The target is a YbaB/EbfC family nucleoid-associated protein from a Peptococcaceae bacterium.

Target sequence: MMQNMGSIIQQMQQVQQALREMKIEVGDPAGIFRVVINGRQEVAGVEFDPAALSPDRIEELQSAVAAVFNRAITESKQMVKGEIAKMTQGMNLPNLPGMF

Starting nanobody, numbered sequentially along the chain rather than by an antibody scheme: QVQLQESGGGLVQSGGSLRLSCAASRNIIRYSIMGWYRQAPGNQRELVASIVSDGETYYVDSVKGRFTISRDIAENTVYLQMNSLNPEDTAVYYCKGRDPRDDSREDYWGKGTQVTVSS

The two are predicted to dock like this:
Amino acid sequence: MMQNMGSIIQQMQQVQQALREMKIEVGDPAGIFRVVINGRQEVAGVEFDPAALSPDRIEELQSAVAAVFNRAITESKQMVKGEIAKMTQGMNLPNLPGMF
Amino acid sequence: QVQLQESGGGLVQSGGSLRLSCAASRNIIRYSIMGWYRQAPGNQRELVASIVSDGETYYVDSVKGRFTISRDIAENTVYLQMNSLNPEDTAVYYCKGRDPRDDSREDYWGKGTQVTVSS
């Protein structure tokens, strides 16, 4: 039985909301920088170690920030892998770019 | 609320080994940065070792090569294997974590376990 567009939109919104509620904390091991990212790869917050905020450590900070953001995106995708399949089980959702 | 419970401390002679455990009451080890800290009398609490969500680890220079942080995600437990202990390692050891689903950004600390290294 085919679902109408309104039902599909409601199902997609339910999945999107569930992904926003899934969160993971990612950071470098030394504690220079960390982020909390959700299942939609949206950043909920960032934190620096105040001791790392020094002009002579700018390159270290820049490297840590870039590495942590890239890792956070990867970790978020891994966290939700399989959970998307569970959330969408029984739903008739189209495969649209950027939907997930 | 997340509860962290440390165990495994005690009295040991210099050169000895101890293994500390930190059991979490919720499944947070996979999703958060976990750390071991220590505080000797008259000192500030200091980081000893940490393990991040993908399993990468960090150690302060004074324990590198002697201490190993590890975790068992299925048992929701973090460990600190401490080898070649010396009297300067004497301190209360604390486990720290967060629940990233908790908007308060609250650090959760265990109550600590005493490690005493005698000459």

Every structure and binding effect described here is a computational prediction, not a measurement.

## Variant 1: I33Y

The mutation is I33Y, in the binder's CDR1. I33 rests against the target's strand residues E25 and R34, and its backbone hydrogen-bonds to E25. The predicted binding call is greatly weakened relative to the current lead, which is the starting design.

The variant yields no reliable bound structure, so its contacts cannot be read. A tyrosine ring may be too large for the space against the strands. I33 stays.

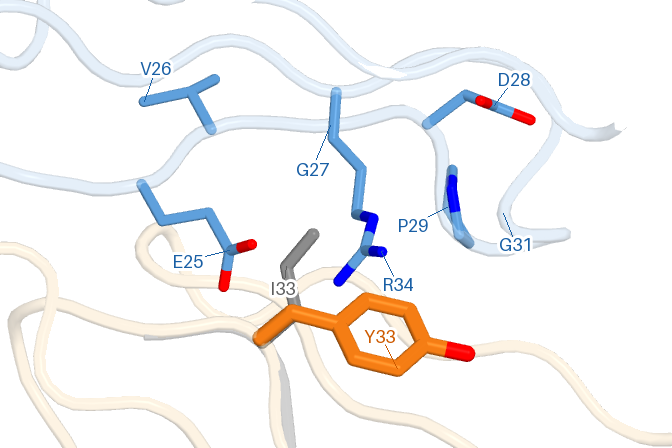
Close-up of I33Y near target E25, G27 and R34, with the old side chain in gray, the new one in orange and target residues in blue. Each close-up shows one of several predicted models, with close polar atoms joined by dashes; the description keeps to bonds found in a majority of the models.

## Variant 2: R101A

R101A trims a CDR3 arginine that only grazes the target's E21 and K23. The variant is predicted to keep about the same affinity.

Alanine makes the same faint contact. Removing a long, charged side chain has little effect, which suggests that this position is peripheral. The mutation is not carried forward.

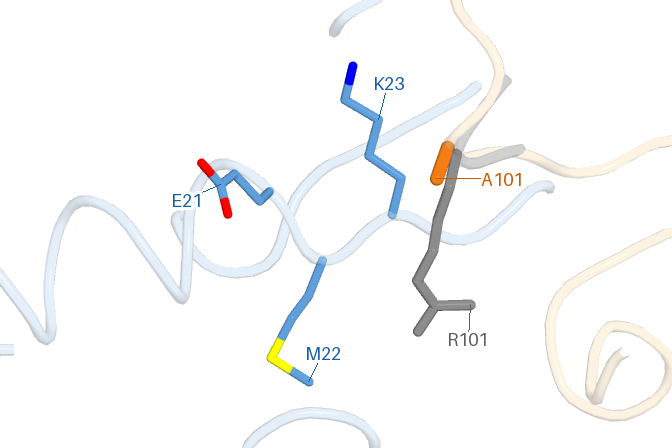
R101A beside target E21, M22 and K23.

## Variant 3: I33V

Here I33V is examined, shortening the CDR1 side chain that lies against target E25 and R34. Predicted binding is diminished by it.

Valine keeps the backbone hydrogen bond and the packing with E25 but no longer reaches R34. Isoleucine's extra carbon probably helps it span the two residues, whose side chains offer nonpolar stems despite their charged tips. I33 is retained.

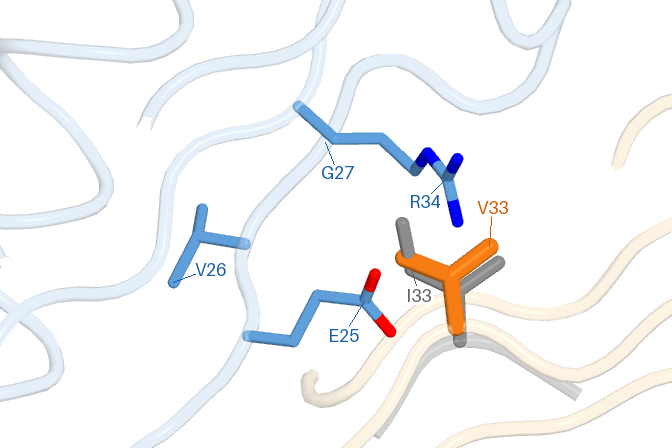
I33V with target E25, G27 and R34.

## Variant 4: P100V

The mutation is P100V, in CDR3, where proline sits along the target strand K23, I24 and E25. Modelled binding is weakened relative to the current lead.

Valine keeps these contacts and adds target V36, so the contacts do not explain the decline. Proline restricts the backbone, and it may hold the loop in a shape that suits the strand. P100 stays.

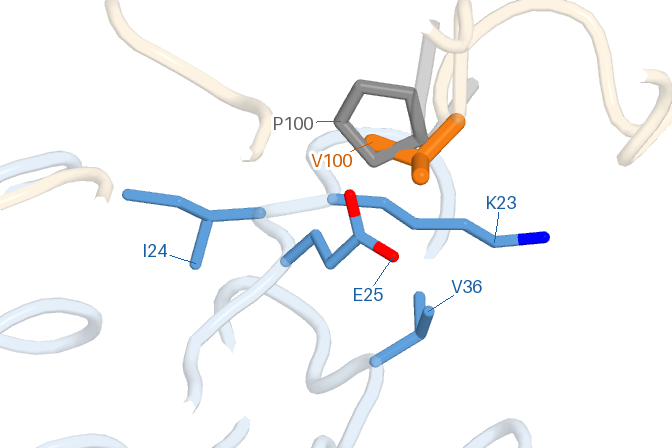
P100V against target K23, I24, E25 and V36.

## Variant 5: I33L

I33L swaps the isoleucine touching target E25 and R34 for its isomer. The variant loses predicted affinity.

Leucine preserves the backbone hydrogen bond to E25, but its side chain packs against neither residue. Its volume is the same and its branch lies one carbon farther out, so shape appears to matter as well as hydrophobicity. The lead is unchanged.

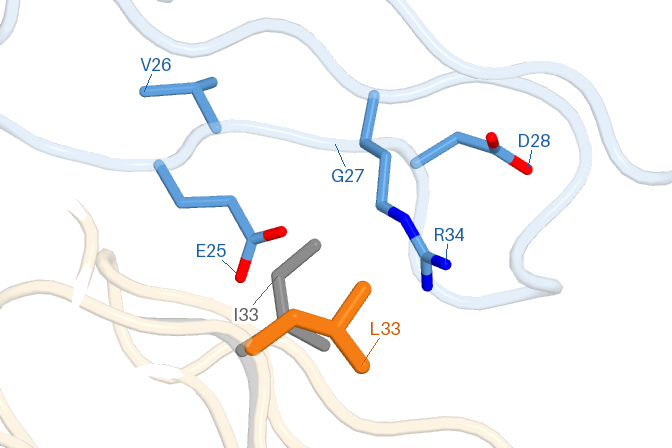
I33L near target E25, G27 and R34.

## Variant 6: P100W

Here P100W is examined, putting a large aromatic group in place of the proline that meets target K23, I24 and E25. Computed binding is diminished by it.

Tryptophan lies against M22 and K23, giving up I24 and E25, and the salt bridge from binder R30 to target E75 also disappears. As with valine, losing proline's rigidity may be costly, and this larger side chain seems to fit the original spot poorly. The mutation is dropped.

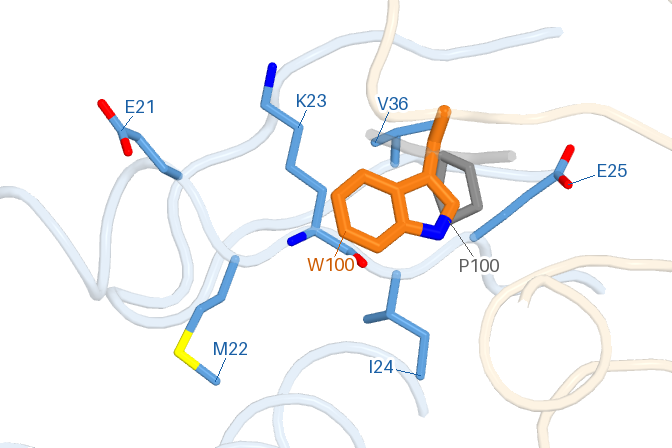
P100W alongside the target stretch from E21 to E25, and V36.

## Variant 7: S32E

The mutation is S32E, at a CDR1 serine that makes only slight contact with target E25. The predicted call is much weaker binding than the current lead.

No trustworthy complex emerges. Glutamate may bring a repelling charge near E25, or crowd the loop between Y31 and I33, which both hydrogen-bond to that target residue. Light contact evidently does not guarantee room for change. S32 stays.

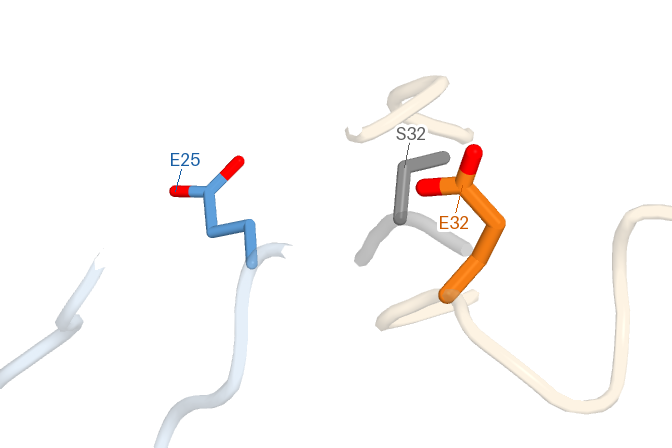
S32E next to target E25.

## Variant 8: S50N

S50N changes a CDR2 serine that hydrogen-bonds to the backbone of P29, in a target loop. The variant gains predicted affinity.

Asparagine makes the same bond, while binder R30 loses its salt bridge to target E75, so the contacts give no clear reason for the gain. The longer amide side chain might reach the loop backbone with better geometry. S50N is carried forward into the current lead.

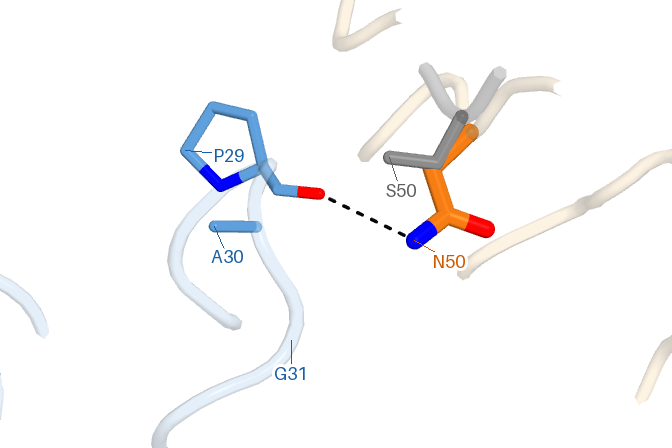
S50N at the target loop residues P29, A30 and G31.

## Variant 9: V52W

Here V52W is examined, enlarging a CDR2 valine that leans on target P29. Predicted binding is sharply diminished by it.

Tryptophan spreads over G27, D28 and P29 and hydrogen-bonds to the G27 backbone. Elsewhere, binder D54 gains packing with target E75, and binder P100 with target V36. However, the binder's hydrogen bonds from N50 to P29 and from S53 to E75 are lost, as is E56's contact with P29. The bulky ring probably displaces its CDR2 neighbours, costing more than it adds. V52 is kept.

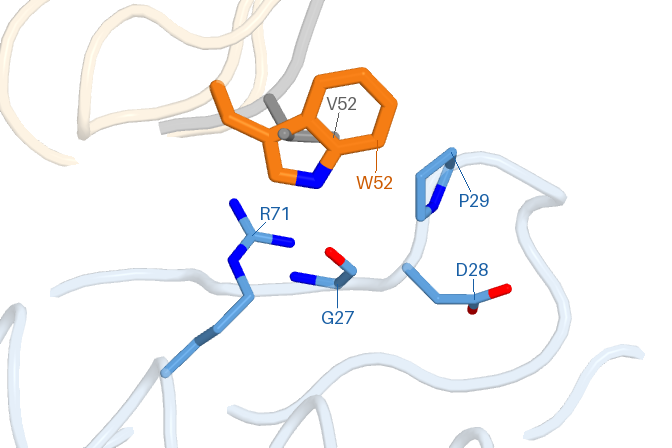
V52W with target G27, D28, P29 and R71.

## Variant 10: I33N

The mutation is I33N, placing a polar amide where isoleucine contacts target E25 and R34. Computed binding is weakened relative to the current lead.

Asparagine retains the backbone bond and packing with E25 but loses R34. In CDR3, P100 picks up target V36, R105 hydrogen-bonds to the backbone of target A44, and D107 forms a salt bridge with target R34. These additions apparently cannot replace isoleucine's nonpolar fit across E25 and R34, which valine and leucine also lack. The lead keeps I33.

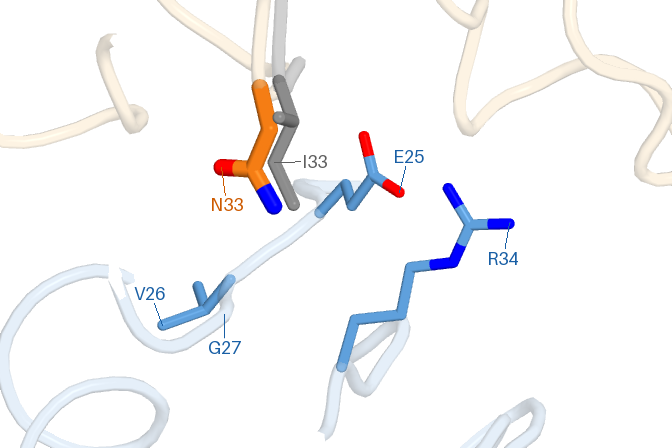
I33N facing target E25, G27 and R34.

## Variant 11: R30K

R30K exchanges one positive residue for another in CDR1. In the current lead, R30 has no salt bridge to target E75 and only brushes I24. The variant essentially keeps its predicted affinity.

Lysine brushes I24 in the same way. With the charge preserved and so little contact, there is probably little to distinguish the two. R30 remains.

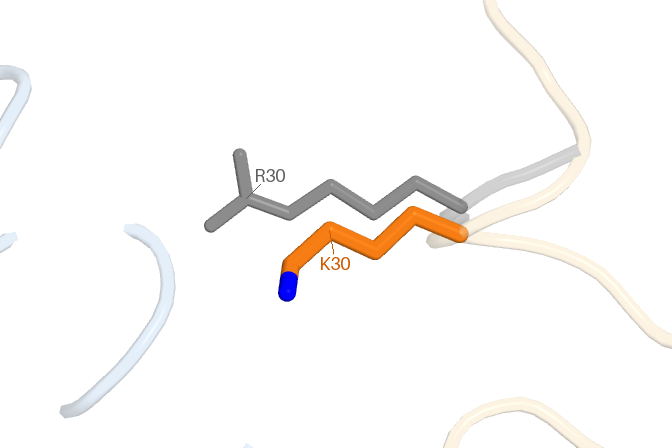
R30K, with no target residue near enough to be drawn.

## Variant 12: E56Y

Here E56Y is examined, replacing a CDR2 glutamate that rests on target P29. Modelled binding is enhanced by it.

Tyrosine lies instead against R71, on a target helix. Binder R30 regains its salt bridge to target E75 and binder D54 now packs against E75, while the S53 hydrogen bond to E75 and the P100 contact with E25 are lost. An aromatic ring offers arginine a broad surface, and the mutation also removes a negative charge from an acidic loop near E75. Either could contribute. E56Y joins S50N in the current lead.

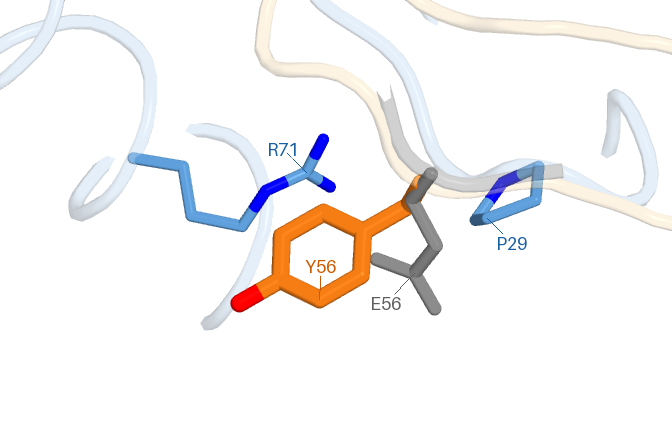
E56Y with target P29 and R71.

## Variant 13: P100K

The mutation is P100K, at a proline that now contacts target K23, I24 and V36. The predicted binding call is greatly weakened relative to the current lead.

The bound arrangement is too uncertain to interpret. Lysine removes the backbone constraint, as valine and tryptophan do, and may also force a positive charge into a largely nonpolar spot beside target K23. P100 is retained.

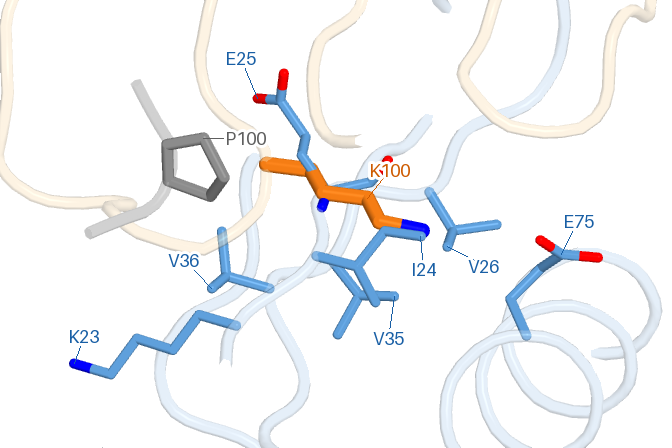
P100K laid onto the earlier design's pose, near target K23, I24, E25 and V36.

## Variant 14: Y31F

Y31F removes the hydroxyl from a CDR1 tyrosine that nestles against target I24 and the helix residue M79, and whose backbone hydrogen-bonds to the backbone of E25. The variant is expected to keep roughly the same affinity.

Phenylalanine preserves all of these interactions. The ring and main chain seem to do the work, with little help from the hydroxyl. The lead keeps Y31.

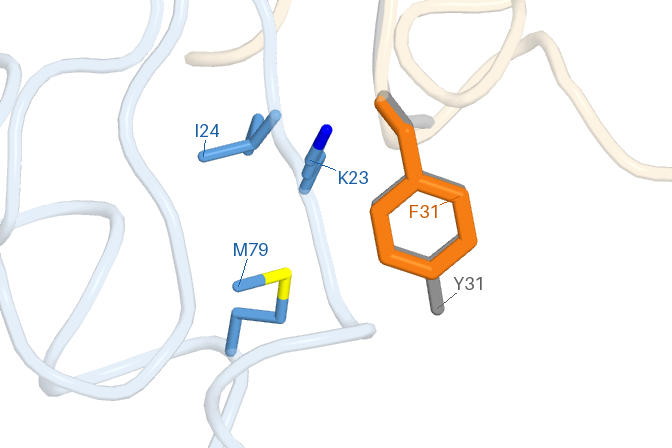
Y31F beside target K23, I24 and M79.

## Variant 15: I33L

Here I33L is examined again, now with N50 and Y56 present and I33 still lying against target E25 and R34. Predicted binding is diminished by it.

Once more, leucine keeps only the backbone hydrogen bond to E25. The repeat suggests that the preference for isoleucine's shape is local and survives the changes in CDR2. I33 stays.

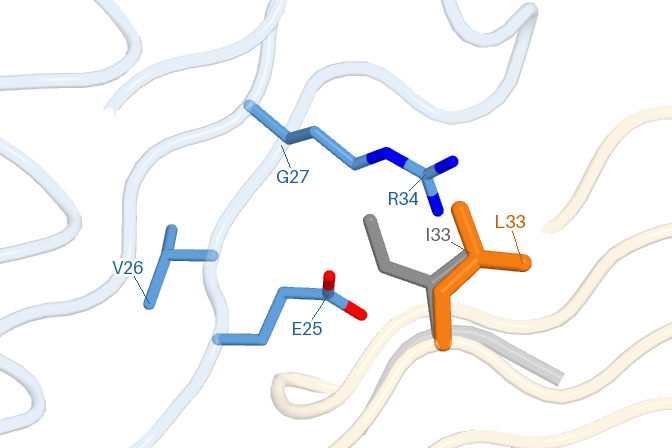
I33L with target E25, V26, G27 and R34.

## Variant 16: V52T

The mutation is V52T, exchanging a methyl for a hydroxyl on the valine that touches target P29. Computed binding is improved relative to the current lead.

Threonine keeps the P29 contact and adds a hydrogen bond to target R71, and binder Y56 now reaches P29 as well. Unlike tryptophan, threonine is close to valine in size, so it probably adds a polar interaction without crowding CDR2. V52T is carried forward.

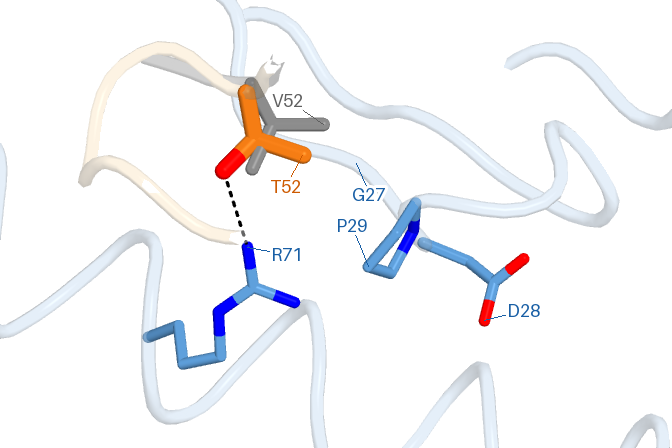
V52T among target G27, D28, P29 and R71.

## The final design

The best design overall carries S50N, V52T and E56Y, all in CDR2. It is predicted to bind far better than the starting nanobody, and its interface is modelled with confidence.

Final sequence: QVQLQESGGGLVQSGGSLRLSCAASRNIIRYSIMGWYRQAPGNQRELVANITSDGYTYYVDSVKGRFTISRDIAENTVYLQMNSLNPEDTAVYYCKGRDPRDDSREDYWGKGTQVTVSS

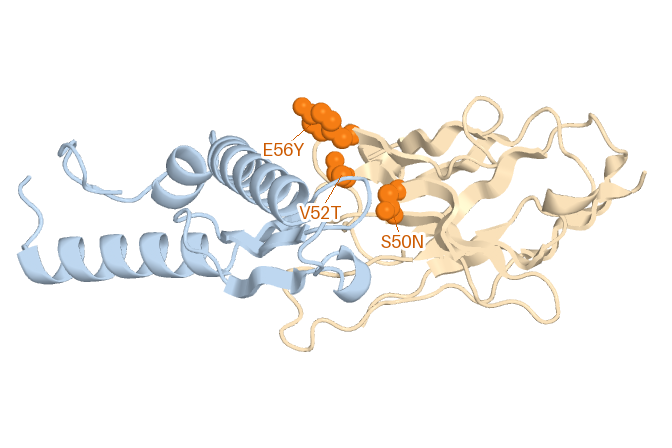
The whole final complex, with the target in pale blue, the binder in pale orange and the side chains that differ from the start as orange spheres.

## What this target wants

Along the target strand from K23 to G27, the predictions favor close shape matching. Binder position 33 wants isoleucine, which spans E25, G27 and R34. Position 100 wants proline against K23, I24 and V36. An aromatic ring at 31, tyrosine or phenylalanine, suits I24 and M79, while the backbones of binder residues 31 and 33 hydrogen-bond to E25.

Around the target's P29 loop and R71, the predictions favor compact polar residues accompanied by aromatic rings. N50 bonds to the P29 backbone, T52 touches P29 and bonds to R71, Y56 contacts both, and Y58 covers P29 and A30.

Salt bridges join binder D54 to target R71, R98 to E47, D103 to K23 and R30 to E75. The R30 bridge comes and goes between leads and seems dispensable, while the others are not tested by mutation, nor is Y58. Lysine at 30 and alanine at 101 make little predicted difference.

The predictions disfavor tryptophan at 52, glutamate at 32 and every replacement tried at 33 and 100. Extra contacts alone are a poor guide, since several variants gain them and still lose predicted affinity.